# A minibinder against a TlpA family disulfide reductase

The target is a bacterial protein disulfide reductase of the TlpA family.

Target sequence: MFKGFVTILLLLFFWTSASAVPPAPWEIEDIMGKEAVPFTLKDLNGVEISLSSFKGKVILVNFWATWCGPCKNEMPSLNKLYNTYRDKGLTVIGISIDQTAGAVKNFMKKIPLDFPVLLDGKLIISRKYKVFAYPTTFLIDRNGILREKFIGEEDWSDTELNTLIKRYLNDSG

Starting binder: MLDRKIKRLRQSKDKEEKLKLFLKIVKFFFDNYTQQIKQAWKNGGDSPESRETIRELLLKMLAWTAFFIELYREMQ

This is the structural model for those sequences.
């Protein structure tokens, strides 16, 4: 590591005022292996949905935005994964950081999503989950524990990913 | 995808595969952060809220640049 680079990093920290510096890439691990951070967010119709209402399921929490190309790329395979396993204890929760339901509804006219989509336009839950890039998906096991993270787009039809998901679906805890 | 690309990059013995993976990782993050900054400006323009959001994103980009420098050194 170059000394001048470290100095530049330190100077930037002082310029962020009283606000905490956003988490570095290596800090996301602090939440893994722990109980998932609870949330209640509104869906596209203004109805409040809580993470606790899916207790006992394997949950994929997907952080995304309508303006995110890689997010768009993975949505068809993610939606198919949801439909394949929804009757076997899987749910998917799409948490959009778009500021309006209208932006998401317009997106869904072209790419329909069958899983719940909630809004976090103020980045309150995204920051608690330490999300720094989109898409980011977390797997929560049947006991509510954060077990896996997927930073960047995935092909959710991939055999290794499906084997991993099925392992969690078959794990009583 | 990121953790698997980084793992494959560290495990690969093929120099061309290593460079290709490295460039994909770098491109992913800079494209991602460019889009986030663009959207923050589109949402709030020159407002204090927008300036704070963009400042936070720039700090994340700097942290990622430090990580990419270390990752590149590991490839040597």
């Amino acid at each position: 590591m170059f000394k001048g680079f470290v100095t530049i990093l330190l100077l930037l920290f002082f310029w962020t005022s009283a606000s905490a510096v956003p988490p570095a890439p290596w800090e996301i691990e602090d939440i893994m292996g722990k109980e998932a951070v609870p949330f209640t967010l509104k869906d596209l119709n203004g109805v409040e949905i809580s993470l606790s209402s899916f207790k006992g399921k394997v949950i994929l929490v997907n952080f995304w935005a309508t303006w995110c190309g890689p997010c768009k790329n993975e949505m068809p395979s993610l939606n198919k994964l949801y439909n394949t396993y929804r009757d076997k204890g899987l749910t998917v929760i799409g948490i959009s950081i778009d500021q309006t339901a209208g932006a998401v509804k317009n997106f869904m006219k072209k790419i329909p999503l069958d899983f719940p989509v909630l809004l976090d336009g103020k980045l309150i839950i995204s920051r608690k989950y330490k999300v720094f890039a989109y898409p980011t998906t977390f797997l929560i096991d049947r006991n509510g524990i954060l077990r896996e993270k997927f930073i960047g787009e995935e092909d959710w039809s991939d055999t290794e990913l499906n084997t991993l998901i099925k392992r969690y679906l078959n794990d009583s805890g | 995808m990121l953790d698997r690309k980084i793992k494959r990059l560290r495990q690969s013995k093929d120099k061309e595969e290593k460079l290709k993976l490295f460039l994909k990782i770098v491109k992913f993050f800079f494209d991602n952060y460019t889009q986030q900054i663009k959207q923050a400006w589109k949402n709030g323009g020159d407002s204090p809220e927008s300036r704070e959001t963009i400042r936070e994103l720039l700090l994340k980009m700097l942290a990622w640049t430090a990580f990419f420098i270390e990752l590149y050194r590991e490839m040597q």

All structures and outcomes here are computed predictions, untested by experiment.

## Around the target's Phe132 and Lys149

The first variant is Tyr33Phe + Glu70Asn. Tyr33, in the binder's second helix, rests against the target's Phe132 and hydrogen-bonds to its backbone, while Glu70, in the third helix, has no lasting contact. Owing to these replacements, the modelled complex strengthens, and the variant becomes the running best.

The binder shifts, leaving its Phe33 just grazing the target's Phe132 and its Asn70 without a steady partner. The tyrosine's hydrogen bond seems dispensable, but these contacts do not explain the gain.

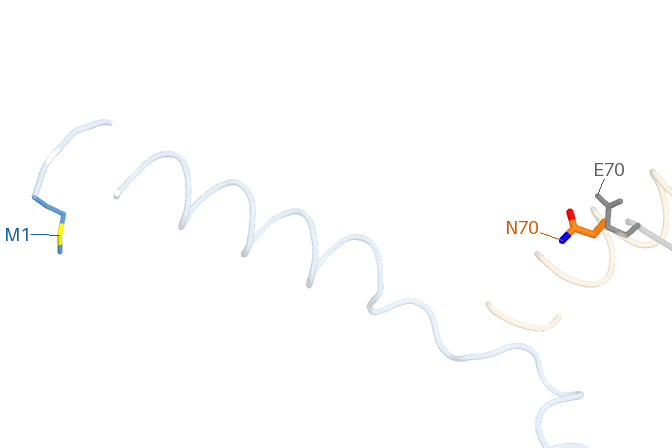
Glu70Asn and the target's Met1, with the old side chain gray, the new one orange and the target blue. Dashes in these pictures mark polar contacts in a single prediction; only those that persist from model to model count as bonds in the text.

In Asp3His + Leu59Phe, the first-helix aspartate starts with a salt bridge to the target's Lys149, and the third-helix leucine with no regular contact. The variant's affinity is estimated to be close to that of the running best, which stands. His3 only brushes the target's Trp26 and Phe59 finds no partner, suggesting that this salt bridge contributes little.

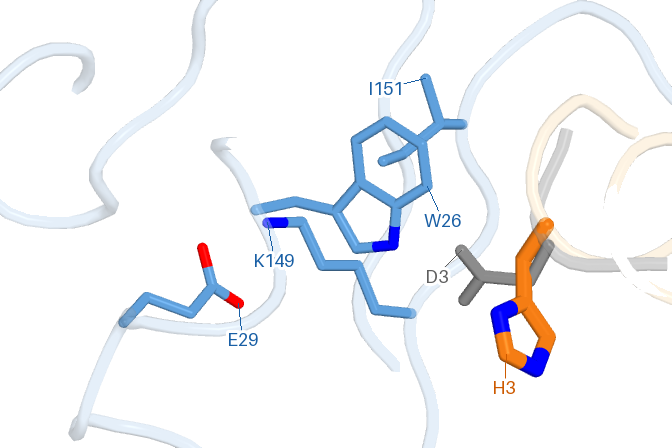
Asp3His with the target's Trp26, Glu29, Lys149 and Ile151.

## The second helix and the target's Trp67

Gln36Trp + Trp64Met changes two binder helices. Gln36 lies against the target's Trp67 and Tyr134 and hydrogen-bonds to the backbone of its Phe132; Trp64 covers the target's Pro25, Trp26 and Phe132. By prediction, the variant probably binds worse than the running best.

Met64 keeps the same partners, and the binder's Asn70 now meets the target's Val21. Trp36 keeps both aromatic neighbours and reaches the target's Ile97 and Leu123, but loses the hydrogen bond. A bulky ring may suit this site less than a slender amide, although neither replacement is tested alone.

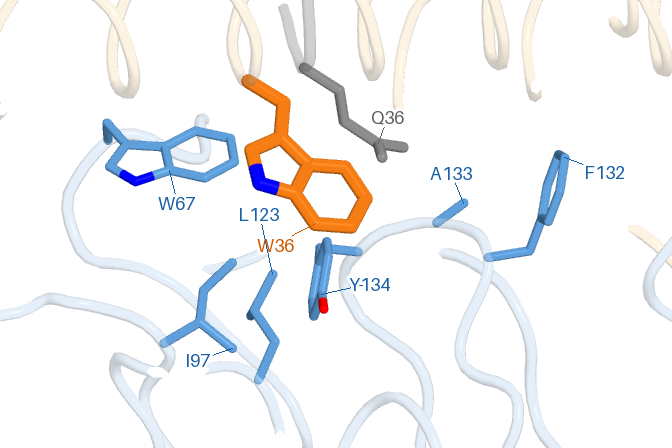
Gln36Trp with the target's Trp67, Ile97, Leu123, Phe132 and Tyr134.

Ile6Val + Gln39Leu alters a first-helix residue touching the target's Trp26 and a second-helix residue touching its Trp67. The pair appears to impair predicted binding greatly. Leu39 still meets the target's Trp67, but Val6 scarcely reaches its Trp26, and the binder's Phe29 parts from the target's Phe132. Valine is one carbon smaller than isoleucine and may loosen this hydrophobic cluster, though the leucine could share the blame.

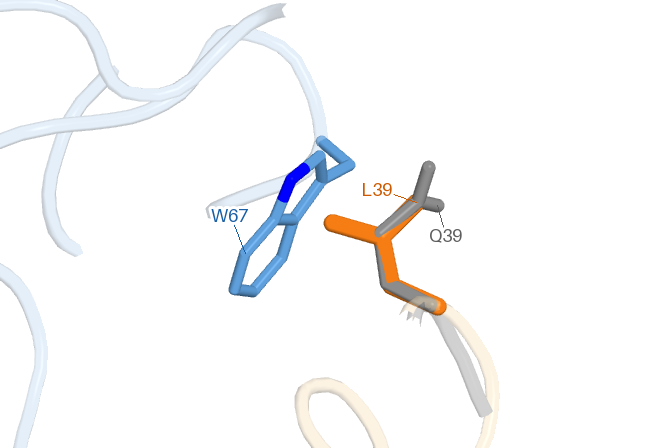
Gln39Leu and the target's Trp67, with the old binder laid onto the new pose.

Phe33Val + Gln39Val replaces the ring that grazes the target's Phe132 and the glutamine beside its Trp67. With both replacements, the complex is expected to hold about as before, and the running best stays. Val39 maintains its contact, whereas Val33 has no steady one. Apparently binder position 33 need not be aromatic, nor position 39 polar.

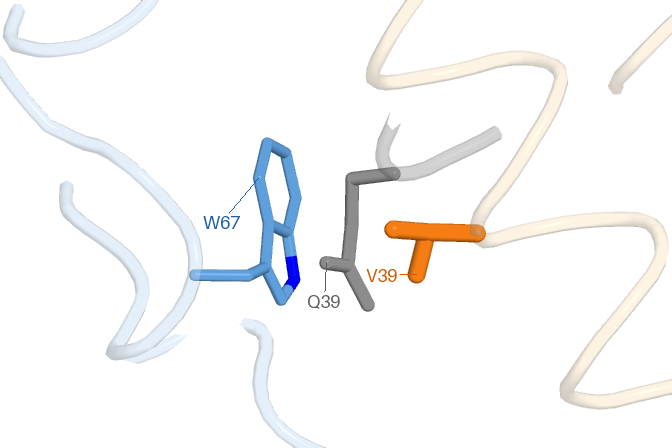
Gln39Val with the target's Trp67.

## The binder's N-terminus and the target's strand

In Arg4Tyr + Asn43Thr, the outgoing arginine forms a salt bridge from the first helix to the target's Glu154, and the second-helix asparagine touches its Gln99. The variant's affinity is estimated to be far lower than that of the running best.

Thr43 hardly reaches its partner. Tyr4 contacts the target's Phe150, Glu154, Leu161 and Leu164 and pairs backbones with its Lys149. However, the binder shifts, and its Met1 and Leu2 lose their backbone hydrogen bonds to the target's Ile151, as does Met1 to Glu154. The new contacts, including a bond from the binder's Asp3 to the target's Ile151, seem a poor exchange for the salt bridge and original alignment.

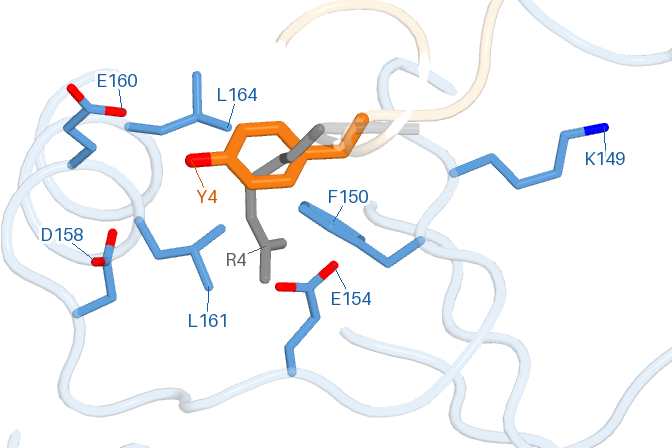
Arg4Tyr with the target's Lys149, Phe150, Glu154, Leu161 and Leu164, the old binder laid onto the new pose.

Met1Phe + Ala63Phe changes the N-terminus itself. The binder's Met1 lies on the target's Gly152 and makes the backbone bonds just described, while Ala63, in the third helix, skims the target's Pro23 and Pro25. As modelled, the variant probably binds about equally, and it is not retained. Phe1 preserves the methionine's interactions, plausibly because backbone bonds need no particular side chain. Phe63 reaches the target's Leu12 without evident benefit.

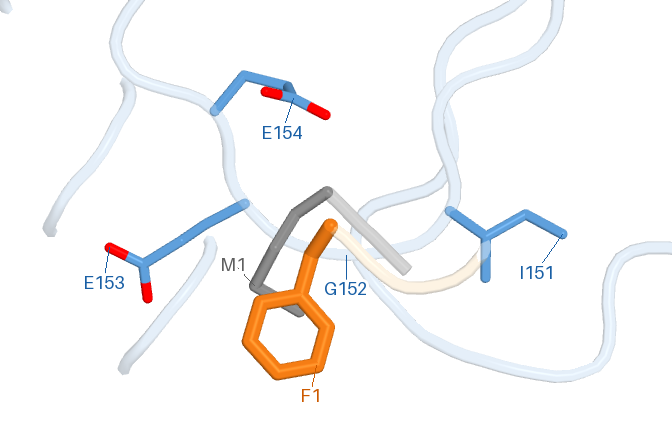
Met1Phe with the target's Ile151 through Glu154, the old binder laid onto the new pose.

## Polar contacts at the target's Arg127, Tyr134 and Glu154

Asn43His + Glu56Ile replaces the neighbour of the target's Gln99 and a third-helix glutamate salt-bridged to its Arg127. The pair appears to impair binding in the prediction. His43 keeps its neighbour, but Ile56 has no stable contact. Losing the charge pair is the likely cost, even though the binder's Leu62, Thr65 and Arg73 gain contacts with the target's Ile8, Leu9 and Thr16, respectively.

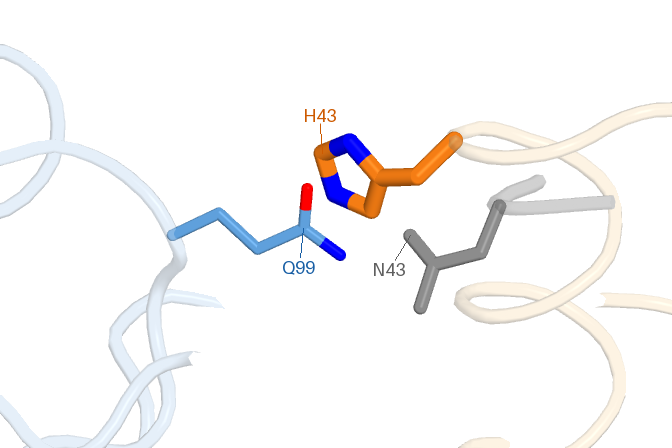
Asn43His with the target's Gln99.

Met1Gln + Asn32Asp involves the terminal residue on the target's strand and a second-helix asparagine, which sits against the target's Ala133 and hydrogen-bonds to the backbone of its Tyr134. Owing to these replacements, the computed complex weakens sharply. The binder cannot be placed reliably, so no new contacts can be read. One possibility is that position 32 needs a hydrogen-bond donor, which asparagine has and charged aspartate lacks.

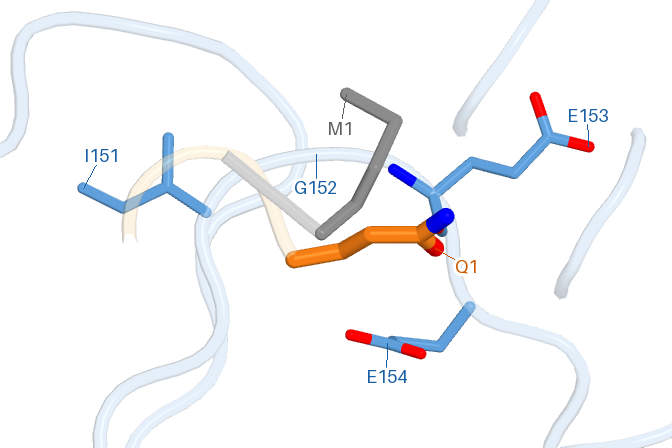
Met1Gln with the target's Ile151 through Glu154.

Asn32Glu + Ala63Ile changes the same asparagine, along with the alanine skimming the target's prolines. The variant's affinity is estimated to be much lower than that of the running best.

Glu32 retains the asparagine's contacts, hydrogen bond included, and Ile63 lightly touches the target's Pro25. The binder's Phe28 leaves the target's Ile151, while its Arg73 gains a bond to the target's Thr16. Keeping a hydrogen bond at position 32 is thus no guarantee; extra length or negative charge may be unwelcome there.

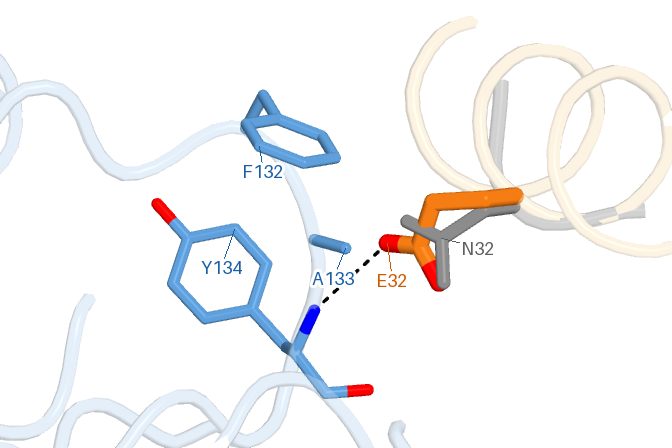
Asn32Glu with the target's Phe132, Ala133 and Tyr134, the old binder laid onto the new pose.

Asn32Ser + Gln36Tyr exchanges the two amides that bond to the target's backbone at Tyr134 and Phe132. The prediction is that this variant probably binds far worse, and no dependable bound arrangement emerges. Serine may be too short and tyrosine too bulky, but their effects cannot be separated.

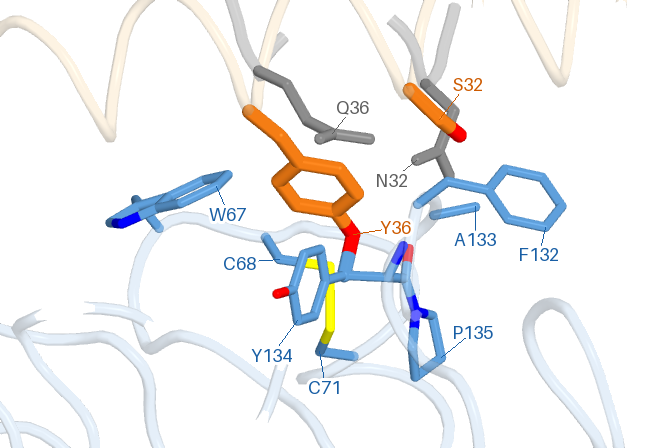
Asn32Ser + Gln36Tyr with the target's Trp67, Cys68, Cys71 and Phe132 through Pro135.

Gln35Phe + Glu56Arg replaces a second-helix residue lying against the target's Trp67 and the glutamate paired with its Arg127. The combination appears to impair modelled binding.

Phe35 keeps the tryptophan contact, but Arg56 brings a positive charge close to the target's arginine, and the binder's Phe29 loses the target's Phe132. Gains elsewhere, including a salt bridge from the binder's Arg10 to the target's Glu27, do not compensate. Both variants at position 56 point to a preference for an acid.

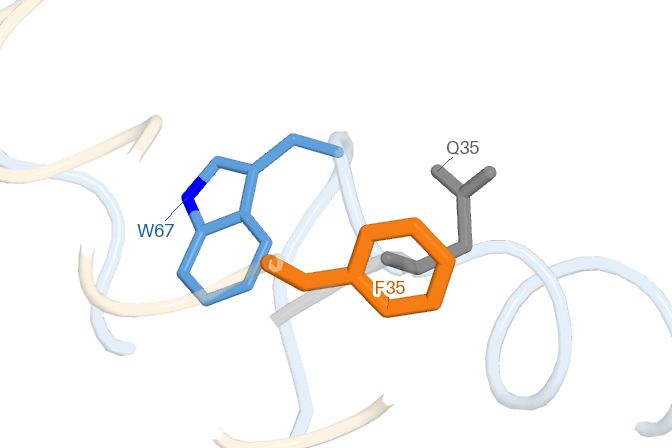
Gln35Phe with the target's Trp67.

Arg4Tyr + Gln36Leu revisits the arginine paired with the target's Glu154 and the glutamine beside its Trp67 and Tyr134. Owing to this pair, the predicted complex weakens greatly. Leu36 keeps both aromatic neighbours but cannot make the side-chain hydrogen bond. Tyr4 finds the same partners as before, and again the binder shifts and its first two residues lose their backbone bonds. The recurrence with a different companion implicates Arg4Tyr.

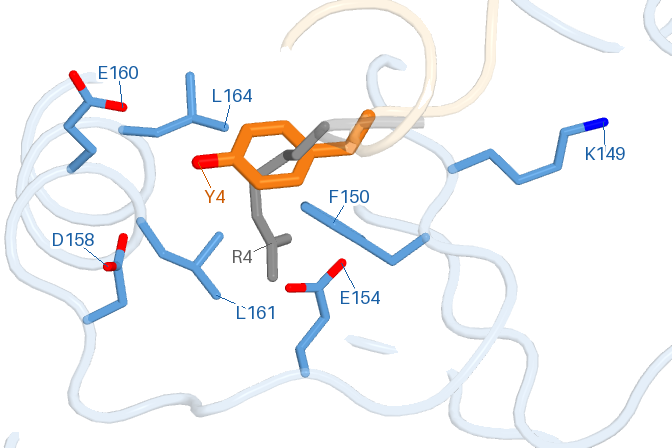
Arg4Tyr with the target's Lys149, Phe150, Glu154, Leu161 and Leu164, the old binder laid onto the new pose.

## The third helix and the target's Pro25 and Trp26

Ala63Leu + Trp64Gly changes adjacent binder residues: the alanine near the target's Pro23 and Pro25, and the tryptophan covering its Pro25, Trp26 and Phe132. By computation, the variant probably binds about as well as the running best, which remains in place.

Gly64 makes only glancing contact with the target's Pro25, but Leu63 settles against that proline, and the binder's Asn70 meets the target's Val21. Either the large ring contributes little or these contacts make up for it.

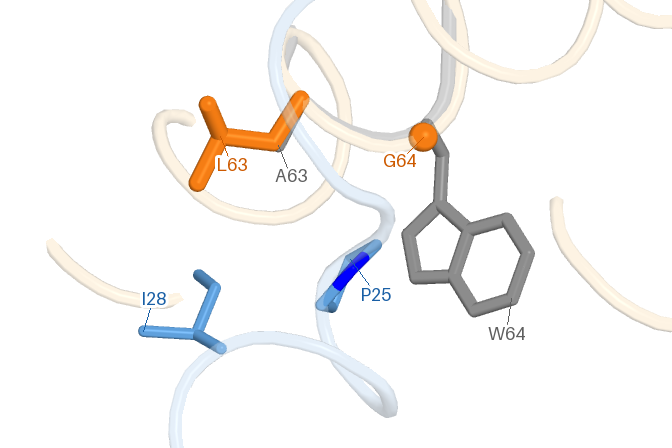
Ala63Leu + Trp64Gly with the target's Pro25 and Ile28, the old binder laid onto the new pose.

Trp64Ile + Phe67Tyr replaces the same tryptophan and, one turn along the helix, a phenylalanine touching the target's Trp26. The pair appears to improve predicted binding, and this variant becomes the running best.

Ile64 keeps the tryptophan's partners, while Tyr67 extends across the target's Ala24, Pro25 and Trp26. The binder's Phe29 and Asn32 gain packing against the target's Ala133 and Tyr134, respectively, although its Gln36 loses the bond to the target's Phe132. A compact side chain beside an aromatic ring may let the helices seat better, but neither replacement can be credited alone.

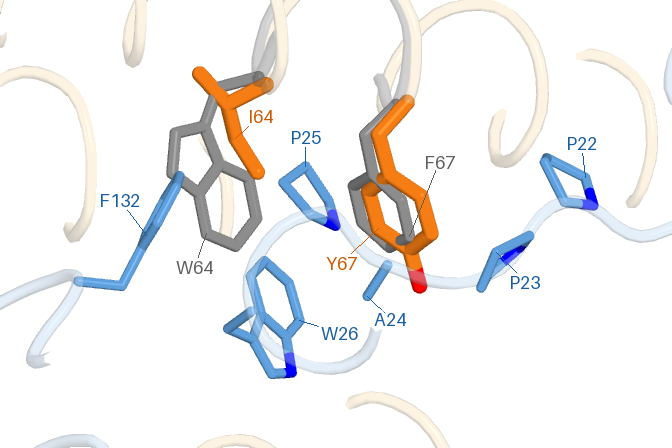
Trp64Ile + Phe67Tyr with the target's Pro22 through Trp26 and Phe132, the old binder laid onto the new pose.

## Around the target's Trp67 and Thr16

In Gln39His + Arg73Lys, the glutamine starts against the target's Trp67, and the third-helix arginine is hydrogen-bonded to the backbone of its Thr16. The variant's affinity is estimated to be close to that of the new running best, and neither replacement is kept. His39 preserves its contact while Lys73 has no steady partner, so the arginine's bond seems to matter little.

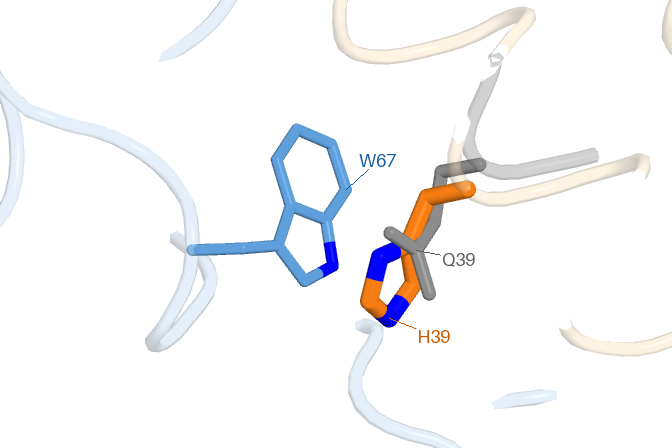
Gln39His with the target's Trp67.

Phe22Leu + Gln39His couples the same histidine with the replacement of a second-helix phenylalanine that has no sustained target contact. As predicted, the variant probably binds worse than the running best.

His39 adds a hydrogen bond to the target's Trp67, and Leu22 stays out of contact. The binder's Gln36 regains its bond and its Phe68 meets the target's Trp26, but its Phe29 and Asn32 lose their recent gains, and its Lys60 loses a bond to the target's Val131 backbone. Since the histidine is tolerated in the previous variant, Phe22Leu is the likelier cause, perhaps through altered packing within the binder.

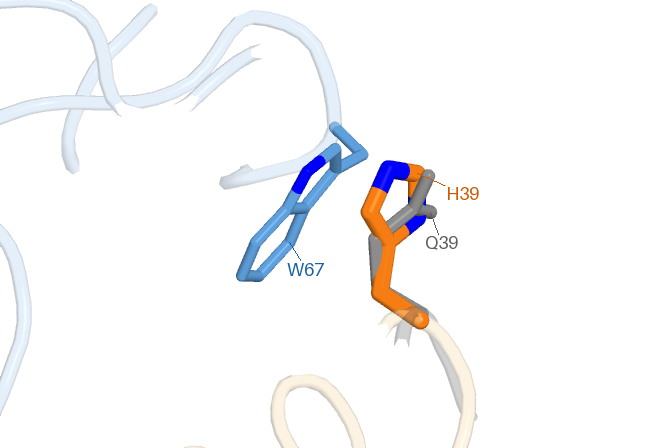
Gln39His with the target's Trp67.

## What the target wants from a binder

The best design overall carries Tyr33Phe + Trp64Ile + Phe67Tyr + Glu70Asn. It is predicted to bind far better than the starting design, with a confidently modelled interface.

Final binder: MLDRKIKRLRQSKDKEEKLKLFLKIVKFFFDNFTQQIKQAWKNGGDSPESRETIRELLLKMLAITAYFINLYREMQ

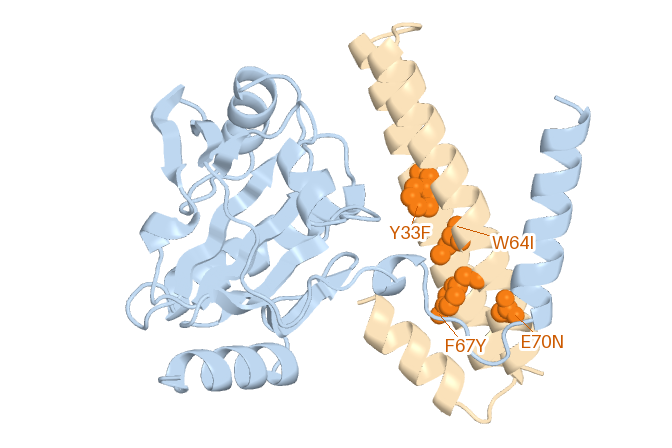
The final complex, with the target pale blue, the binder pale orange and side chains that differ from the start as orange spheres.

The predictions favor a binder whose N-terminal backbone pairs with the target's Ile151, with arginine at position 4 facing the target's Glu154 and glutamate at 56 facing its Arg127. They also favor the neutral amides Asn32 and Gln36 against the target's Phe132 to Tyr134 stretch. Around the target's Pro25, Trp26 and Phe132, they favor a largely hydrophobic surface made of the binder's Ile6, Phe29, Ile64 and Tyr67. Binder positions 1, 3, 33, 39, 63 and 73 accept at least some change.

Because replacements come in pairs, advice on any single position is an inference. The predictions argue against tyrosine at binder position 4, acids or serine at 32, large rings at 36, loss of the acid at 56, and possibly smaller side chains at 6 and 22. They give no reason to trade the salt bridges at 4 and 56, or the N-terminal backbone pairing, for added contact elsewhere.